# Fitting a minibinder to lumazine synthase

The surface this binder covers is a mostly hydrophobic patch of helices, bordered by a strand and by loops bearing acidic and aromatic side chains. It belongs to 6,7-dimethyl-8-ribityllumazine synthase from Actinomycetes, an enzyme of riboflavin biosynthesis. All structures and binding outcomes here are computer predictions, not measurements.

Target sequence: MAGSKKTPEAPLDASGLRIAIVVAEFNARITERLLEGARECLAKDGVPDEAVVVVRVPGSFELPLAAQILAGRGVDAIVALGCVVRGDTPHFEYVSQAATYGLQRVALDTGVPVAFGVLTTEDFAQAEARAGGAEGNKGSDAAQTAIEMALLLRSTKS

Starting binder, 65 residues: MREIADFDPEEDELTPEEREEFIRILKERFLRFFSGILSEEQIEEVMADQAEFYKNPKYLKLFLL

A model of the two together, with the target as the first chain:
Amino acid sequence: MAGSKKTPEAPLDASGLRIAIVVAEFNARITERLLEGARECLAKDGVPDEAVVVVRVPGSFELPLAAQILAGRGVDAIVALGCVVRGDTPHFEYVSQAATYGLQRVALDTGVPVAFGVLTTEDFAQAEARAGGAEGNKGSDAAQTAIEMALLLRSTKS
Amino acid sequence: MREIADFDPEEDELTPEEREEFIRILKERFLRFFSGILSEEQIEEVMADQAEFYKNPKYLKLFLL
């Protein structure tokens, strides 16, 4: 390959980003681990703590409306965190649909990236594995995506 | 009945009438937001499961401002 196209070692300036996190309190044992992973990722990439707002909602059903509200407040991206477990979360299918389609609708309607850190699993063991366990941390992954999308959009506006 | 903006969730408690009105307003917001995604019946079923959470005014204030 002639010439390097790798990402610069000094990252794009994430320190100028404002990030909102919306986190569901239902299944808080899981979602608080997702939040911890997201916060660690943001800090690692240089987003200062005062540039992060965290808003808690009852469950994953309420994530899209809260995200819509926050998208109107001048944030660069939104990280949505939740945990929906079949057999535990009442109306698993409706809640999963609401979170998935609703968060996508927010992103499309507002132009503010919404990173999807919502676990939809068959049991708690699967959720634990993805909330800081053997399968990593979905909240951390969502935060990384949020930063990448926010920086991408900034680069396309210049 | 007080305006939503006047509530302090750490110092105020909702009357039963205030809570019922805020839940009704929240449902109207969800009906508009989830139009084309969920039916009214589906929204009502999920909201019924969330009823204990909706007693906390911090959630109602967030969603209605």

The binder presents three helices and a connecting loop. Every mutation is in the binder, and each mutant is compared with the parent, the best design up to that point.

## The central helix

What does p.Gln50Arg do in helix 2? Predicted binding is improved, and this mutant becomes the parent. Gln50 hydrogen-bonds to target Glu62, whereas arginine lies against that glutamate and forms a salt bridge. In this setting, the charge pairing probably outweighs the contact that binder Phe34 loses with target Pro64.

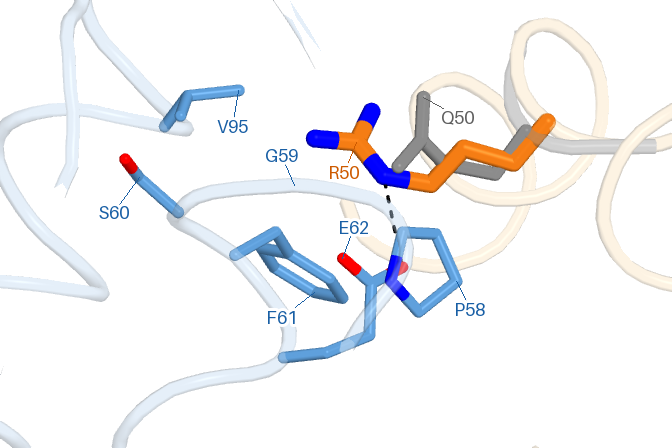
The p.Gln50Arg site with target Phe61 and Glu62, showing the old side chain in gray, the new one in orange and target residues in blue. In every panel, a dashed line is a polar contact in that particular model; the text goes by what most predictions agree on, which may be fewer bonds.

How does p.Val46Ile fare, one turn earlier in the helix? Predicted binding is essentially unchanged, so the parent stays. Both branched, nonpolar side chains touch target Phe61 and His91. Isoleucine reaches target Val95 but gives up Tyr94, which looks like an even trade.

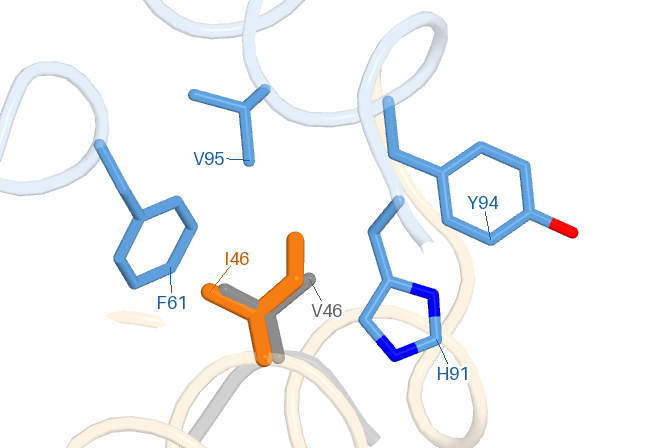
The p.Val46Ile site with target Phe61, His91, Tyr94 and Val95.

What happens with p.Val46Lys? It is a poorer predicted binder and is set aside. Lysine keeps target Phe61 and Tyr94 and exchanges His91 for Val95, while contacts elsewhere come and go. The likely cost is a positive charge among largely nonpolar neighbors, with no salt bridge to compensate.

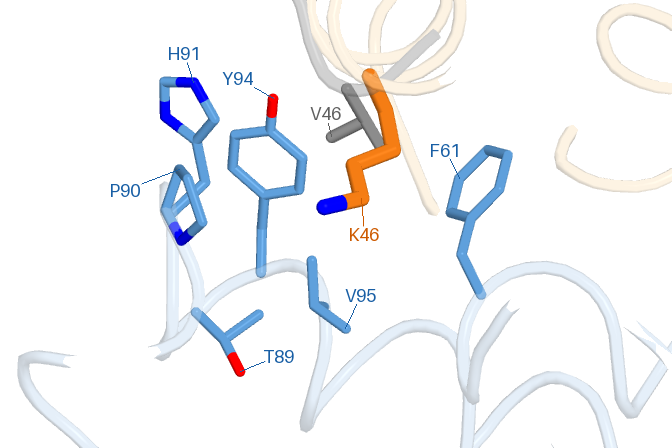
The p.Val46Lys site with target Phe61, His91, Tyr94 and Val95.

## The hydrophobic patch and its rim

What is the effect of p.Phe34Tyr + p.Phe53Trp, in helices 1 and 2? The pair gives a predicted gain, and both mutations are carried forward. Tyr34 keeps its ring against target Phe61 and Ala98, reaches Pro64, and hydrogen-bonds to the Phe61 backbone. At binder position 53, phenylalanine touches only target Pro58, while the broader tryptophan also covers Glu25 and Phe26. Either addition could account for the gain.

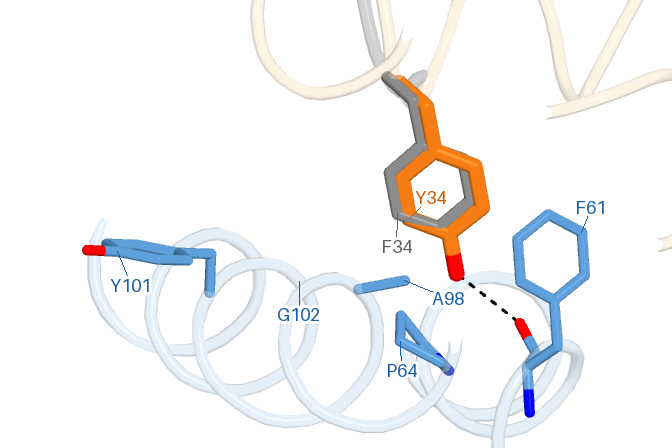
The p.Phe34Tyr site with target Phe61, Pro64 and Ala98.

How does p.Phe30Leu + p.Leu38Phe, in helix 1 and the following loop, compare? It ranks lower, and neither mutation is kept. Phe30 spans target Phe61, Glu62 and Leu65, but leucine reaches only Phe61. Residue 38 keeps target Tyr94 and trades Phe61 for Gln97 and Ala98. Thinner packing around target Phe61 and Glu62 may be responsible.

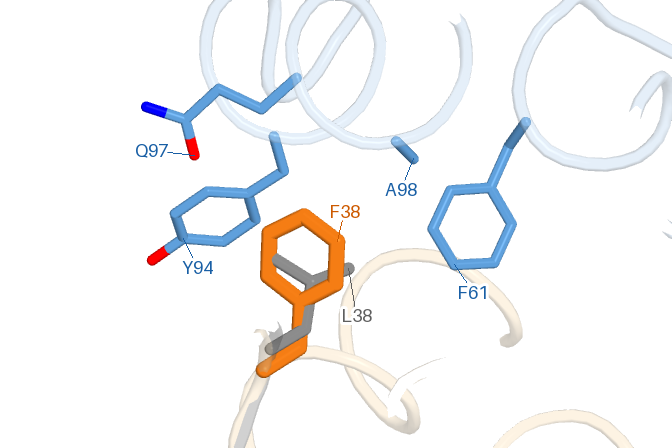
The p.Leu38Phe site with target Phe61, Tyr94, Gln97 and Ala98.

What follows from p.Ile43Val + p.Arg50Gln, both in helix 2? This combination is computed to be favorable and becomes the parent. Val43 only grazes target Phe61, where isoleucine rests firmly, and Gln50 replaces the salt bridge to target Glu62 with a hydrogen bond. These changes do not explain a gain by themselves. A small resettling might: binder Met47 now meets target Phe61 as Leu38 leaves it, and binder Ser35 and Ile37 engage target Arg105. The salt bridge is evidently dispensable in this model.

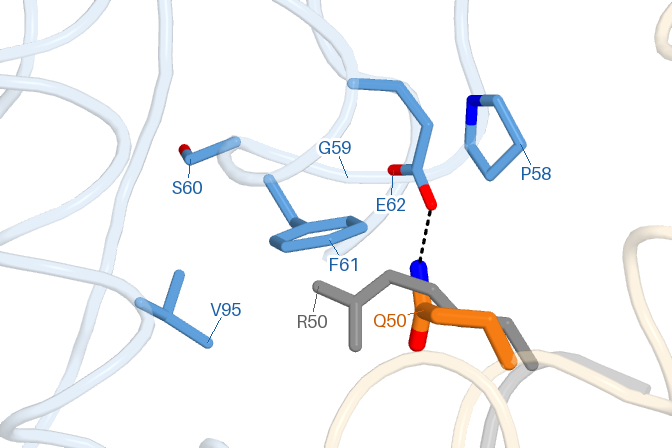
The p.Arg50Gln site with target Pro58, Phe61 and Glu62.

Where does p.Leu38Phe + p.Gln50Asp rank? Far lower, so the parent stands. Phe38 again reaches beyond target Tyr94 to Gln97 and Ala98. Asp50 replaces the hydrogen bond to target Glu62 with a nearby negative charge, and binder Ser35 loses its backbone bond to target Arg105. Repulsion is a plausible cause, although both mutants containing Phe38 fall below their parents.

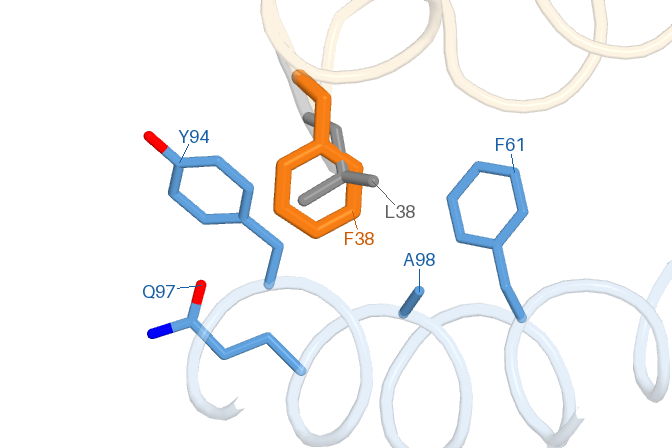
The p.Leu38Phe site with target Tyr94, Gln97 and Ala98.

What does p.Phe33Gln + p.Val46Thr do across helices 1 and 2? Predicted binding is greatly reduced, and the mutant is dropped. Gln33 hydrogen-bonds to target Gln68 and the backbone of Pro64 and Leu65, but loses the ring's contacts with Gly102 and Val106. Thr46 keeps target Phe61 while releasing His91, Tyr94 and Val95. The new hydrogen bonds apparently cannot replace so much nonpolar packing.

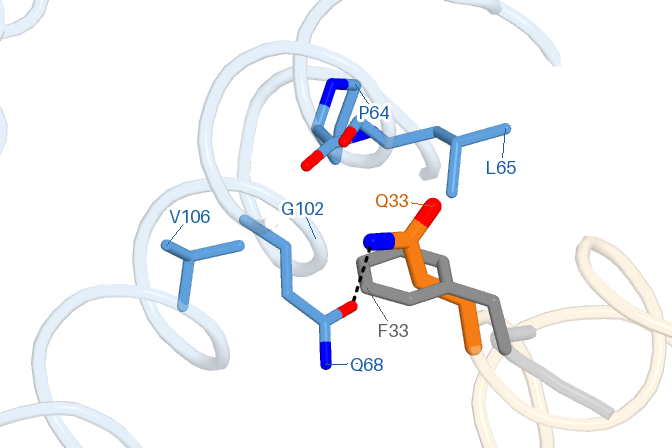
The p.Phe33Gln site with target Pro64, Leu65, Gln68, Gly102 and Val106.

How does p.Val46Ile + p.Phe63Leu, in helices 2 and 3, fare? It is a better predicted binder, and both mutations join the parent. Ile46 touches the same target residues as valine does in this background: Phe61, His91, Tyr94 and Val95. Leu63 retains target Glu62 and Leu65 but loses Val57 and Ala66. The contacts offer no clear explanation. Isoleucine's earlier neutral result hints at a role for Leu63, but that comparison uses a different parent.

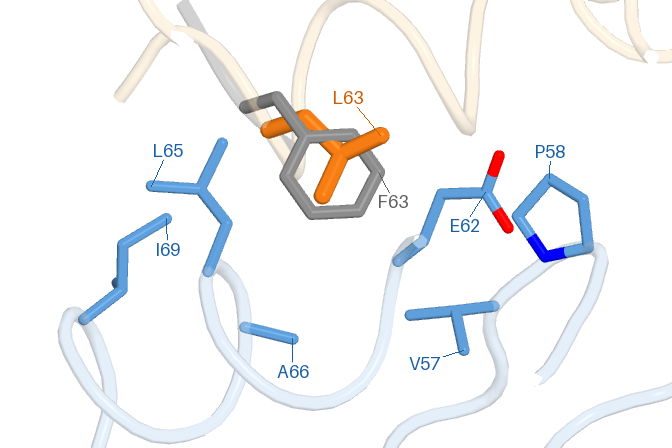
The p.Phe63Leu site with target Val57, Glu62, Leu65 and Ala66.

What comes of p.Gln42Trp + p.Ile46Thr in helix 2? The result is a predicted loss, leaving the parent in place. Trp42 lies against target Tyr94, as glutamine does, and adds a hydrogen bond to it, as does binder Glu45. Thr46, however, again touches only target Phe61. This smaller, more polar side chain probably fills the site less well than isoleucine.

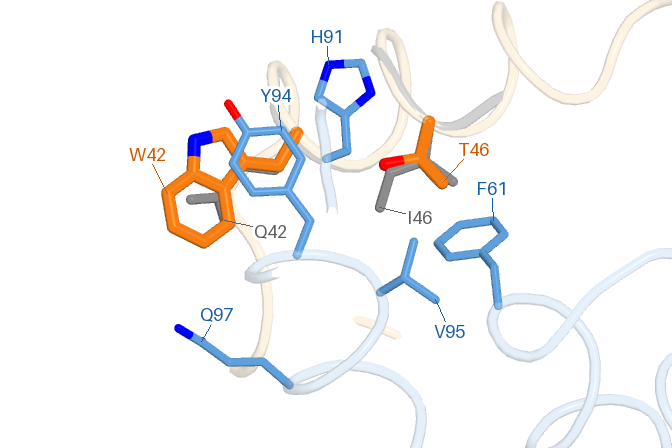
The p.Gln42Trp + p.Ile46Thr sites with target Phe61, His91, Tyr94 and Val95.

## Along the first helix

What does p.Arg29Trp do in helix 1? It is computed to be strongly unfavorable and is discarded. Arginine touches only target Leu65, while tryptophan adds Pro64 and Gln68, hydrogen-bonding to the latter. Its binder neighbors fare differently: Phe30 loses target Leu65, Phe33 loses Gln68, and the Tyr34 hydrogen bond moves from the target's Phe61 backbone to that of Ala98. The bulky ring seems to unsettle the helix's existing fit.

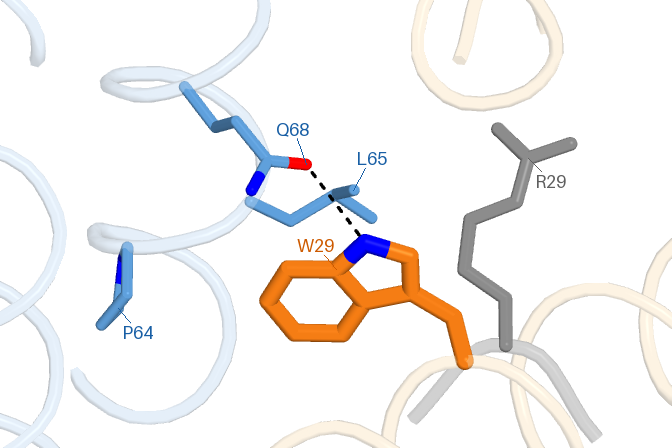
The p.Arg29Trp site with target Pro64, Leu65 and Gln68.

How does p.Phe30Tyr + p.Tyr34Leu compare? It ranks far below the parent, which is retained. Leu34 still touches target Phe61 and Ala98 but has no hydroxyl for the Phe61 backbone. Tyr30 supplies such a bond instead, while losing target Glu62. Binder Arg29, Phe33 and Ser35 also shed contacts, suggesting that the hydrogen bond's value depends on the packing around it.

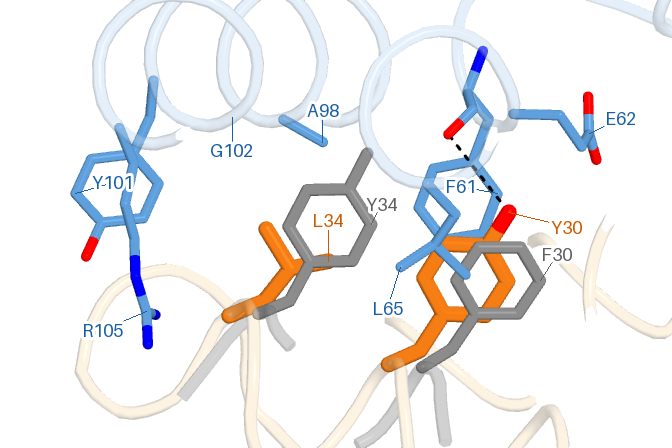
The p.Phe30Tyr + p.Tyr34Leu sites with target Phe61, Glu62, Leu65 and Ala98.

## Across the three helices

What is the outcome of p.Glu45Phe + p.Leu63Val, in helices 2 and 3? A large predicted loss keeps both out of the parent. Phe45 extends glutamate's contact with target His91 to Pro90 and Tyr94, but binder Ile46 loses target His91 and binder Asp49 loses target Pro90. Val63 makes no lasting contact, whereas leucine reaches target Glu62 and Leu65. Crowding at one site and insufficient reach at the other could both contribute.

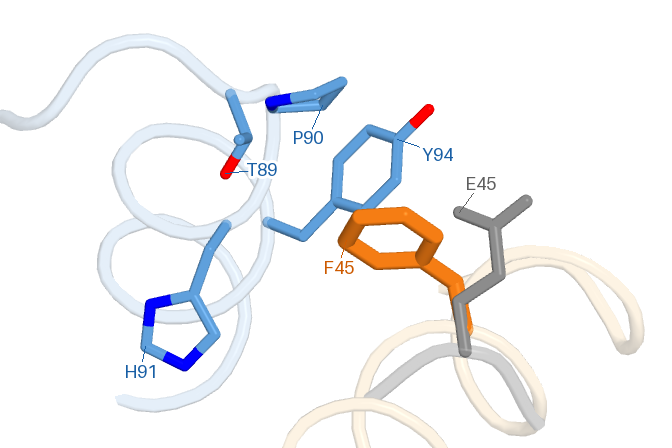
The p.Glu45Phe site with target Pro90, His91 and Tyr94.

How does p.Phe33Val + p.Tyr34Phe perform in helix 1? Predicted binding is reduced, and the parent is kept. Val33 touches target Pro64 and Leu65 but loses Gln68, Gly102 and Val106. Phe34 picks up target Pro64 and Gly102, yet cannot hydrogen-bond to the Phe61 backbone. Either the missing ring or the missing hydroxyl may matter.

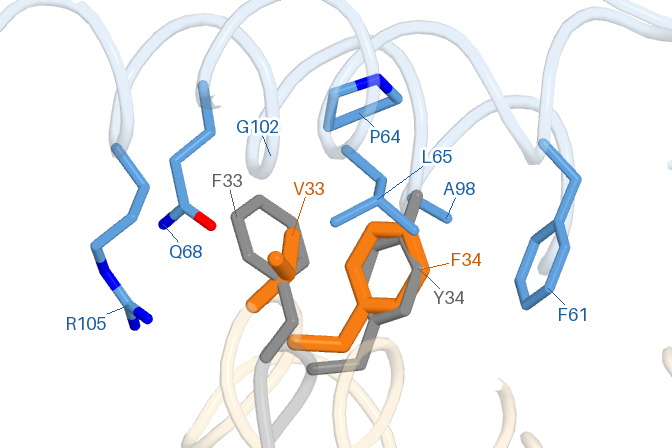
The p.Phe33Val + p.Tyr34Phe sites with target Phe61, Pro64, Gln68 and Gly102.

What happens with p.Ile46Met + p.Trp53Leu in helix 2? This is a much poorer predicted binder and is not adopted. Methionine preserves isoleucine's target partners, but Leu53 keeps only target Pro58, uncovering Glu25 and Phe26. That points toward the loss of tryptophan, though flexible methionine could also contribute, since binder Met47 and Asp49 lose contacts nearby.

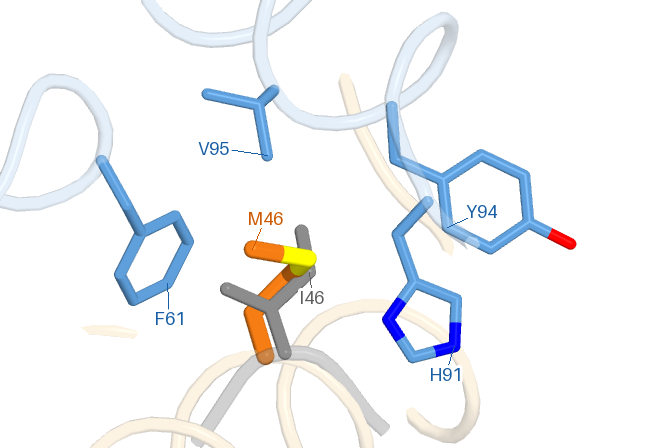
The p.Ile46Met site with target Phe61, His91, Tyr94 and Val95.

Where does p.Ile46Trp + p.Tyr59Phe, in helices 2 and 3, rank? It ranks much lower, so the parent remains. Trp46 hydrogen-bonds to target Glu62 but leaves Tyr94, and binder Ser35 and Ile37 lose contacts with target Arg105. Phe59 keeps target Pro58 while losing Val57 and tyrosine's hydrogen bond to Glu25. An oversized central side chain and a missing polar anchor are both plausible causes.

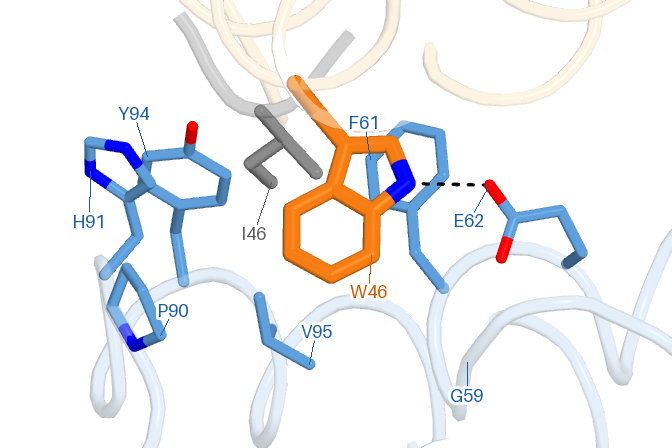
The p.Ile46Trp site with target Phe61, Glu62, His91 and Tyr94.

## What this surface favors

The best design overall is p.Phe34Tyr + p.Ile43Val + p.Val46Ile + p.Phe53Trp + p.Phe63Leu, with the original glutamine at position 50. It ranks far higher than the start, and its interface is predicted with confidence.

Its sequence: MREIADFDPEEDELTPEEREEFIRILKERFLRFYSGILSEEQVEEIMADQAEWYKNPKYLKLLLL

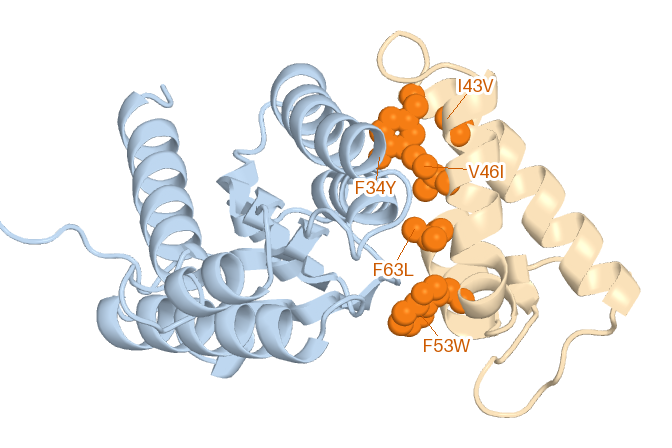
The final complex, with the target pale blue, the binder pale orange and side chains that differ from the start as orange spheres.

The predictions favor aromatic coverage of the target's Phe61, Pro64 and Leu65 patch by binder Phe30, Phe33 and Tyr34, with the tyrosine hydrogen-bonding to the Phe61 backbone. They favor a compact, branched nonpolar residue, isoleucine or valine, at binder position 46, facing target Phe61, His91, Tyr94 and Val95. Target Glu62 suits a hydrogen-bond donor, glutamine or arginine, at binder position 50. Toward the rim, binder Trp53 and Tyr59 engage target Glu25 and Pro58, and binder Leu63 reaches target Leu65.

The clearest things to avoid, from single mutations, are lysine at binder position 46 and tryptophan at 29. Paired mutations argue less directly against aspartate at 50, threonine or tryptophan at 46, phenylalanine at 38, and removing the rings at 30, 33, 34 or 53. Throughout, the predictions favor preserving the fit of neighboring residues over adding contacts at one position.